The target is a putative hydrolase oxidase from Gammaproteobacteria, with this sequence: MNNLLLEKIINKKLKNKHTLHDYIPNGLQVEGCSEIYNIVTGVTACRKLLKKSLDYQAHAIIVHHGYFWKNENPKIIGMKRNRLKILLTNDINLYSWHLPLDIHPELGNNVLLGNALNISIQGYITPLVLWGYFKKKIIS

We start from this 67-residue minibinder: GRPRVLLRSDARPPDIDDLTPEDAAAIGQVEVLDPDGKPALTAAERRAIAEKVADIYVNNIRLVRLR

In silico complex, binder last:
């Protein structure tokens, strides 16, 4: 699959409203190879995810928490340099969807977190904040 | 009444490459309030939740292969 087509497909699937002011550039953040077969998914593009991506020979990484945060130091030094070096030298595409993925009613991180913690979701306080009750007495 | 659970995950990750469960809990935030609106978790319960959040936010790494 083409890397720009993959971005377009995911943007279309996650599009609810165009009213969100996000803190990262959503979509393709770091361009890699044009042809994608191996995709690694995760929540945070940390060292563990990057190492796994190399092990899986990833063409693309799709995360919720990517890079280039608002008010981030723009200098490419230290940890940022090392992360970008791995992506660029291995021709790996990095995609990130932050708030569009958080607010998605079925695919959202808050919904997935609630289900993984065995929470009966009752509603939303804001589009970004869910609330509910534990389905069972105690988290063990 | 039952304690209420509040969930949010829009926070920026800490600038640390090796995330602990406590670091993951800063990203995937779980707040539990008793009926009076006061924090309802013990330290042990907070640690248990942080381990589960780490499984989702740090350890849940998947390969998807296109055909």
């Amino acid at each position: 699959m083409n890397n720009l087509l993959l971005e377009k497909i995911i943007n279309k699937k996650l599009k609810n409203k165009h009213t969100l002011h996000d803190y990262i550039p959503n979509g393709l953040q770091v361009e890699g190879c044009s042809e994608i077969y191996n995709i690694v998914t995760g929540v945070t593009a940390c060292r563990k995810l990057l190492k796994k991506s190399l092990d899986y020979q990833a063409h693309a990484i799709i995360v919720h928490h990517g890079y280039f945060w608002k008010n981030e130091n723009p200098k490419i030094i230290g940890m940022k340099r090392n992360r970008l070096k791995i992506l660029l030298t291995n021709d790996i595409n990095l995609y990130s969807w932050h708030l569009p993925l958080d607010i998605h009613p079925e695919l959202g991180n808050n919904v997935l977190l609630g289900n993984a913690l065995n929470i009966s979701i009752q509603g939303y306080i804001t589009p970004l904040v869910l609330w509910g009750y534990f389905k069972k007495k105690i988290i063990s | 009444g039952r304690p209420r659970v509040l969930l949010r995950s829009d926070a920026r990750p800490p600038d640390i490459d090796d995330l602990t469960p406590e670091d993951a809990a800063a990203i995937g935030q779980v707040e539990v309030l008793d009926p009076d609106g006061k924090p309802a978790l013990t330290a042990a319960e907070r640690r248990a939740i942080a381990e589960k959040v780490a499984d989702i936010y740090v350890n849940n790494i998947r390969l998807v292969r296109l055909r």

Every structure and outcome here is a computer prediction, and none has been confirmed by experiment.

Our first mutant makes two swaps in the binder, I61→S and L63→W, and it ranks lower than the start. The original I61 rests against target K48, L49 and K52, while L63 meets target N38 and Y56. The mutant cannot be placed reliably, so we can only guess whether serine offers too little nonpolar surface or tryptophan too much bulk.

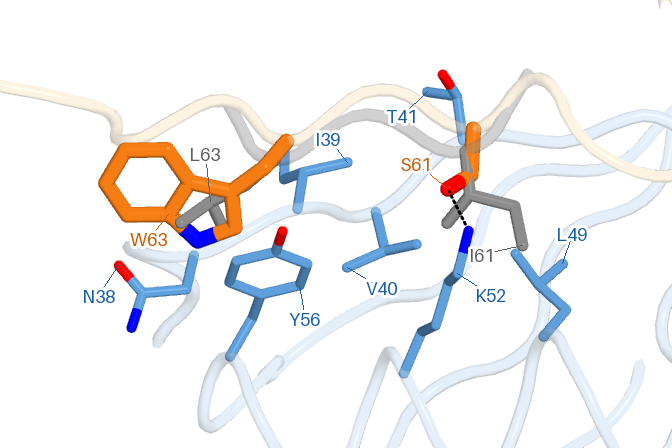
Binder I61→S and L63→W appear near target N38, L49, K52 and Y56, with old side chains gray, new ones orange and target residues blue. Throughout, dashed lines are the polar contacts of just the one model drawn; some don't hold up in repeat predictions, and the text doesn't count them.

Next come the loop swaps A11→S and D17→F, which are predicted to weaken binding. A11 only grazes the target, but D17 forms a salt bridge with target R83 and a hydrogen bond to the backbone of target R47. A phenylalanine side chain can do neither. That is a plausible cause, though there is no dependable structure to check.

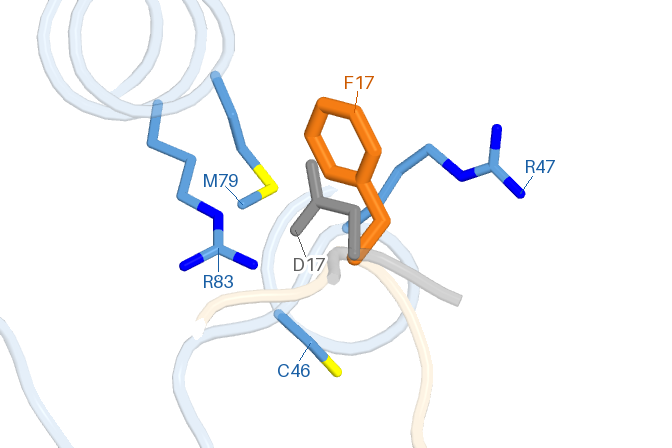
Binder D17→F is shown with target C46, R47, M79 and R83.

Pairing L19→N with V64→F gives a poorer predicted binder. In the start, loop residue L19 leans on target T44, and V64 pairs its strand backbone with target I39. Asparagine makes one site polar and phenylalanine enlarges the other, but the new arrangement is too uncertain to tell which matters.

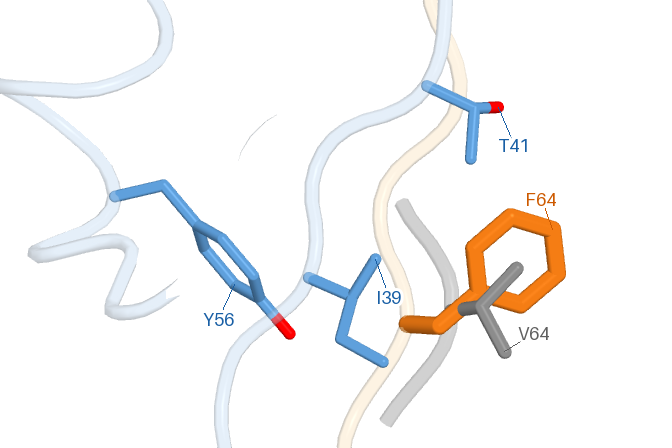
Binder V64→F is shown with target I39, T41 and Y56.

Now take G28→F alone. It ranks about the same, so the start remains the running best. The loop glycine hardly reaches target L113, whereas the ring lies against both N109 and L113. Meanwhile binder L7 loses that same L113, and binder S9 loses backbone hydrogen bonds to target H65 and N110. The gains and losses may simply cancel.

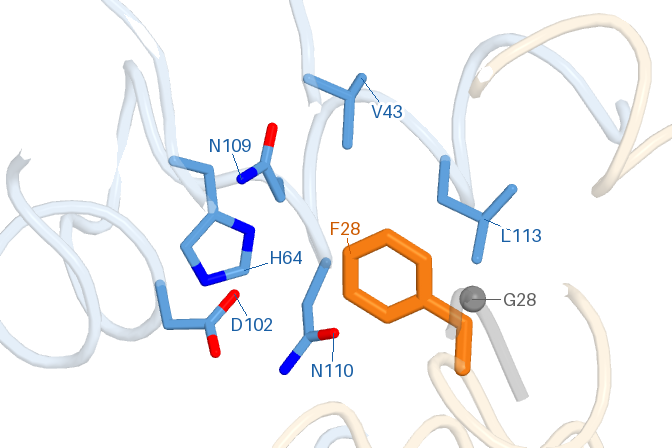
Binder G28→F appears among target V43, H64, N109 and L113.

The mutant with L19→I and R62→A ranks lower than the start. Binder L19 touches target T44, and R62, in the third strand, shares a backbone hydrogen bond with target T41. Isoleucine stays nonpolar but branches closer to the backbone, and alanine could in principle keep the strand bond while shedding a long, charged side chain. With no credible pose for the mutant, the cause remains open.

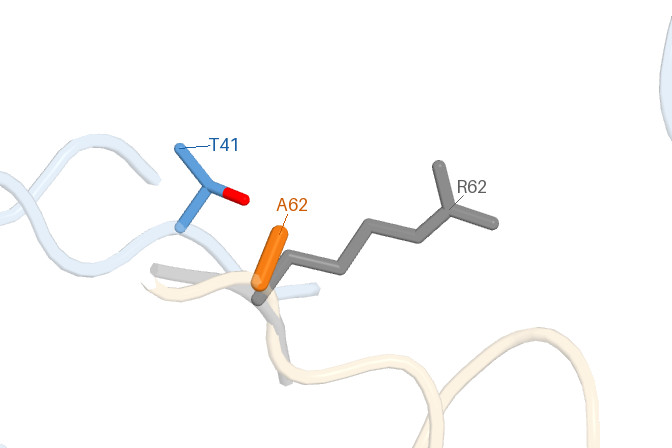
Binder R62→A is shown beside target T41.

With R47→Q, in the binder's second helix, the design ranks higher and becomes the running best. Neither side chain keeps steady contact with the target, so the effect seems indirect. Binder D17 gains a backbone hydrogen bond with the target's own R47, binder L19 reaches target C46, and binder E45 meets target I139. The contacts don't reveal why these shifts follow.

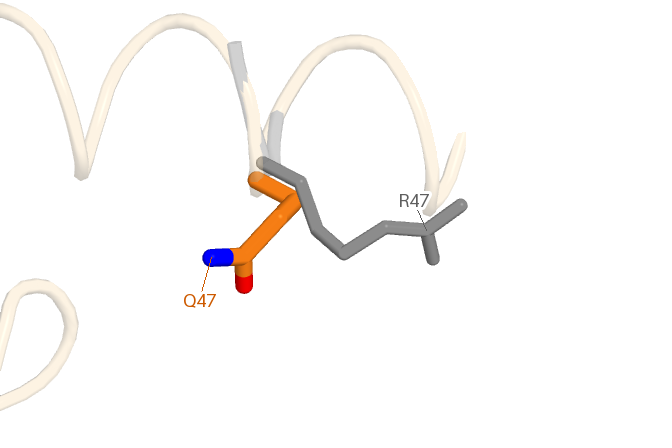
Binder R47→Q is shown with no target residue near enough to draw.

On that background, S9→T with I16→T is predicted to be harmful. The backbone of loop residue S9 hydrogen-bonds to target H65 and N110. T9 keeps the H65 bond, bonds to target D102 and nestles against N109 and N110, while T16 gains a backbone bond to target R83. However, binder P13 and L19 let go of target T44, and L19 also leaves target C46, which may outweigh the gains.

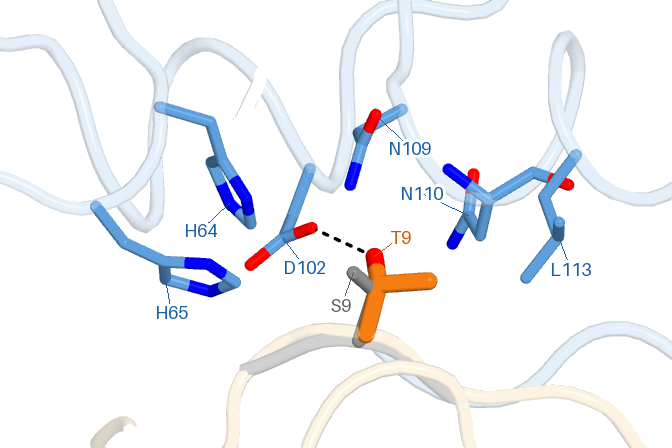
Binder S9→T appears among target H65, D102, N109 and N110.

Keep S9→T but pair it with I49→L, and we get a better predicted binder, our new running best. T9 again engages target D102, N109 and N110, and its backbone bonds to target H64 as well as H65. Threonine retains serine's hydroxyl and adds a methyl, which may suit this polar site. In the second helix, position 49 trades target I138 for L117, which binder I56 now touches too, and binder Y57 gains a hydrogen bond to target H64. Since T9 also appears in a losing pair, the credit belongs to the combination.

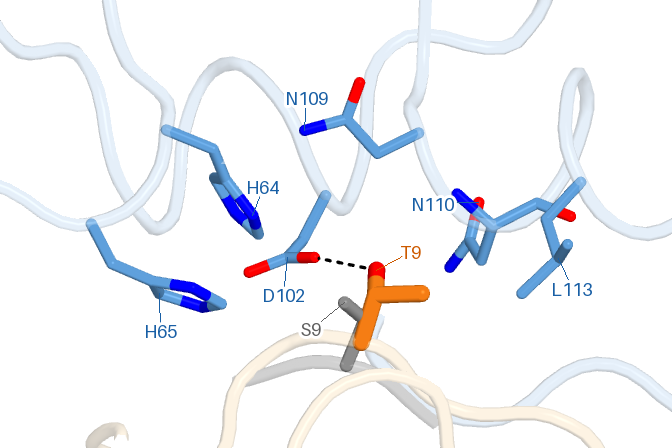
Binder S9→T is shown with target H64, H65, D102, N109 and N110.

The single swap L6→F, in the binder's first strand, ranks far lower. Leucine sits against target I125, and phenylalanine keeps that contact while adding target W131. Elsewhere, though, binder D10 comes away from target L128, D18 stops lying against target R47, and Y57 loses its bond to target H64. Making room for the ring may disturb the wider fit.

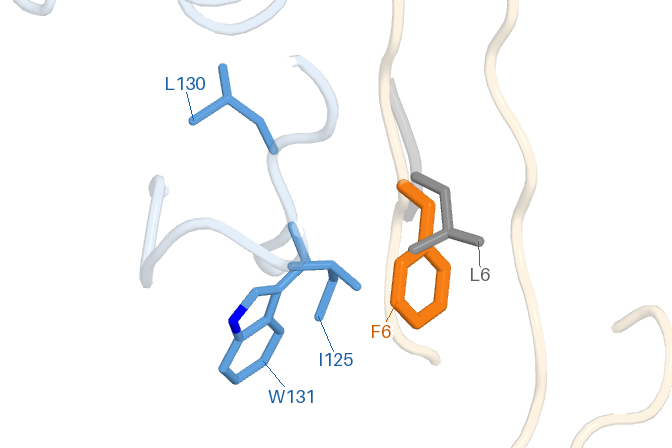
Binder L6→F appears beside target I125, L130 and W131.

What about L6→F together with I27→M? This mutant ranks lower than the running best. F6 again spans target I125 and W131, and M27, in the first helix, touches target H65 just as isoleucine does. The bond from binder Y57 to target H64 disappears again, as does the backbone bond from binder T9 to target H65, consistent with the ring unsettling contacts farther away.

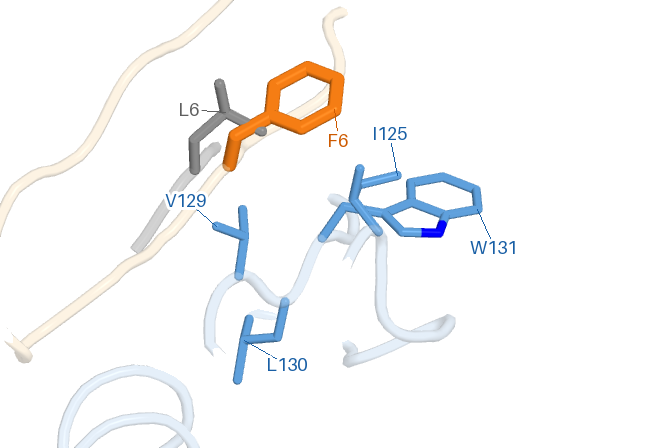
Binder L6→F is shown with target I125, V129, L130 and W131.

Combining L19→H with I27→M is predicted to weaken binding. M27 still meets target H65, but H19 finds no steady partner where leucine rests on target C46. Neighboring binder residues D17 and D18 also lose part of their hold on target R47. Leucine at 19 may help seat this loop, although the pair doesn't isolate that.

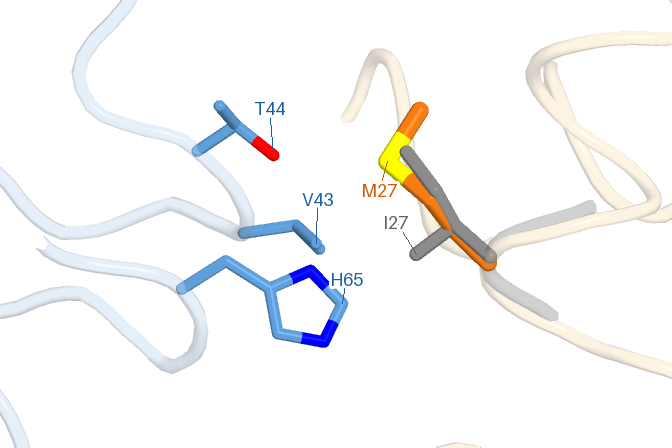
Binder I27→M appears near target V43, T44 and H65.

The swaps L6→Y and R8→P make a far poorer predicted binder. L6 and R8 touch target I125 and V129 respectively, flanking the backbone bond from binder L7 to target L130. No trustworthy pose emerges. Proline lacks an amide hydrogen and fits strands badly, while tyrosine again puts a ring at 6, so either could contribute.

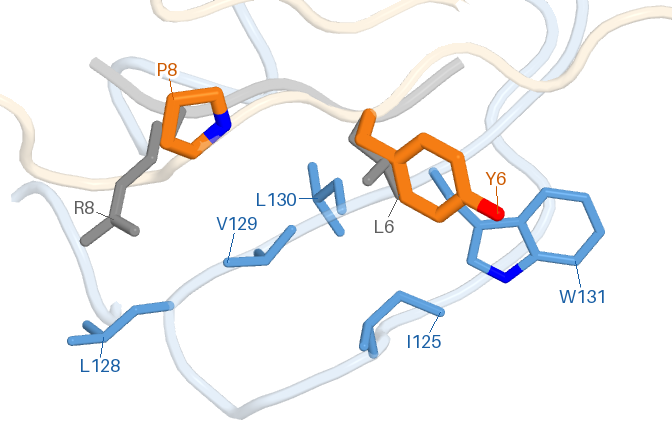
Binder L6→Y and R8→P are shown with target I125, V129, L130 and W131.

With R4→V and V58→I, the design ranks much lower. The long arginine in the first strand reaches target W131 and Y133, whereas valine reaches only W131. Helix position 58 merely goes from brushing target V43 to brushing K48. Despite some gains elsewhere, binder D10 loses target L128 and Y57 loses its bond to target H64. These losses may contribute, but they don't clearly explain so large a drop.

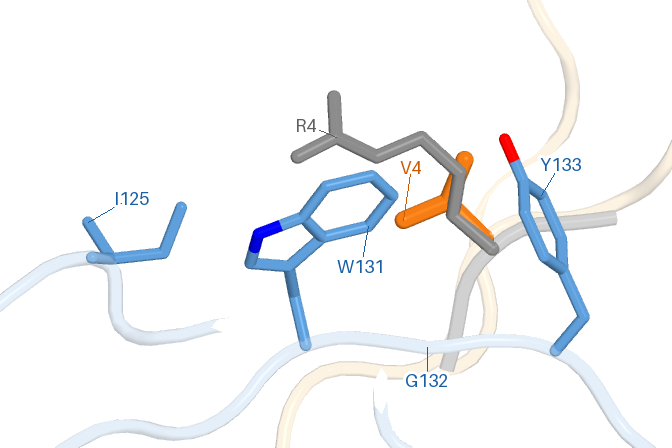
Binder R4→V appears beside target I125, W131, G132 and Y133.

Now consider I16→T with K52→R. The pair is predicted to be helpful and becomes the running best. Loop position 16 skims target M79 and R83 both before and after, and helix position 52 stays against target L117. The only other change is a lost salt bridge between binder D17 and target R47, so the contacts leave this gain unexplained.

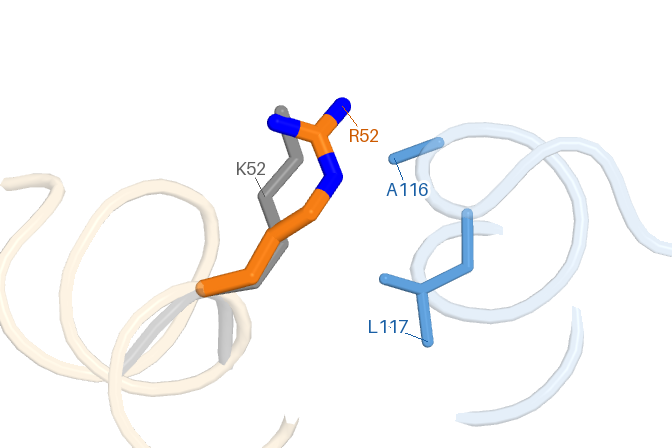
Binder K52→R is shown with target A116 and L117.

From there, D17→E with G28→S ranks lower. Glutamate keeps the charge but is one carbon longer. It stays on target M79, yet loses the salt bridge to target R83 and the side-chain bond to the backbone of target R47. S28 gives up glycine's faint touch on target L113. The pattern suggests that reach matters as well as charge at 17.

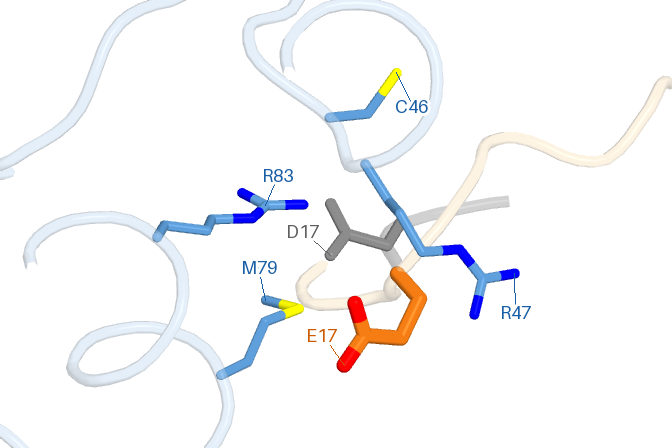
Binder D17→E appears among target C46, R47, M79 and R83.

Together, T9→Q and D18→Y are predicted to weaken binding greatly. T9 fits among target D102, N109 and N110, and D18 forms a salt bridge with target R47. Glutamine may be too long for its site, and tyrosine removes the negative charge, but without a reliable pose both explanations are tentative.

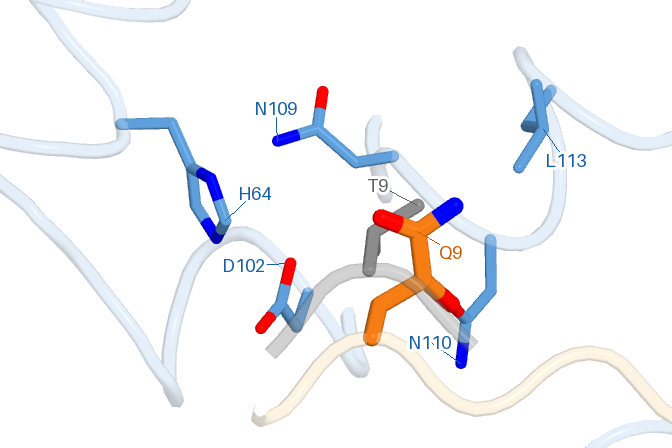
Binder T9→Q is shown with target H64, D102, N109 and N110.

The mutant carrying R52→K and I61→L ranks far lower. Lysine at binder position 52 touches target L117 just as arginine does. L61, however, has no steady contact, where isoleucine meets target K48, L49 and K52. Binder T9 and D17 also lose backbone bonds to target H65 and R47. Isoleucine's branching may matter here, though the reversal at 52 could share the cost.

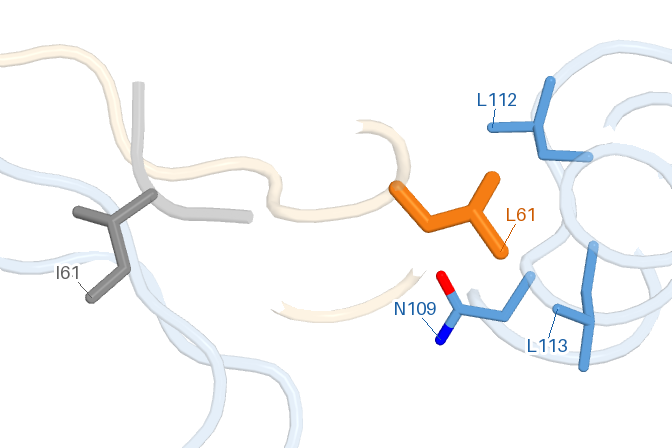
Binder I61→L is shown near target N109, L112 and L113, with the old binder laid onto the new pose.

The overall best therefore carries S9→T, I16→T, R47→Q, I49→L and K52→R. It ranks far higher than the start, and its interface is predicted with confidence. Here is its sequence: GRPRVLLRTDARPPDTDDLTPEDAAAIGQVEVLDPDGKPALTAAERQALAERVADIYVNNIRLVRLR

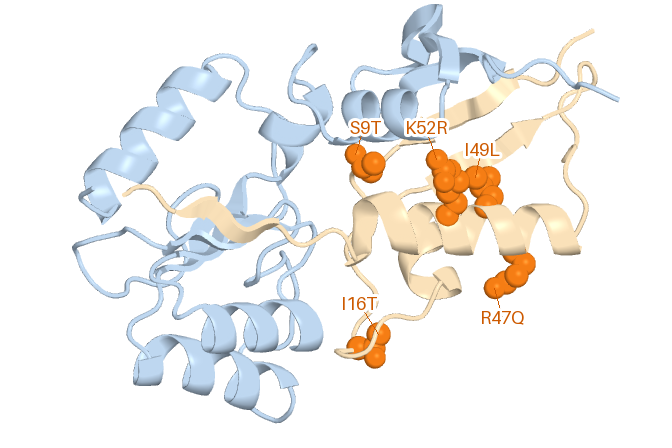
The whole final complex is shown with the target pale blue, the binder pale orange and side chains that differ from the start as orange spheres.

So what does this target want? The predictions favor backbone pairing along two binder strands: V5 and L7 with target G132 and L130, and R62, V64 and the adjoining L66 with target T41, I39 and Y37. Between them, they favor a small hydroxyl-bearing residue at binder position 9, near target D102 and N110, aspartates at 17 and 18 facing target R83 and R47, and leucine at 19. Aliphatic side chains at binder 49 and 56 cover target L117, binder Y57 bonds to target H64, and binder I61 sits on the target helix at K48, L49 and K52.

The predictions argue against an aromatic ring at binder position 6. More tentatively, since these swaps come in pairs, they disfavor shortening R4, putting proline at 8, lengthening T9, and replacing D17, D18, L19 or I61. Above all, they favor preserving the fit of the whole interface over adding a contact at any one site.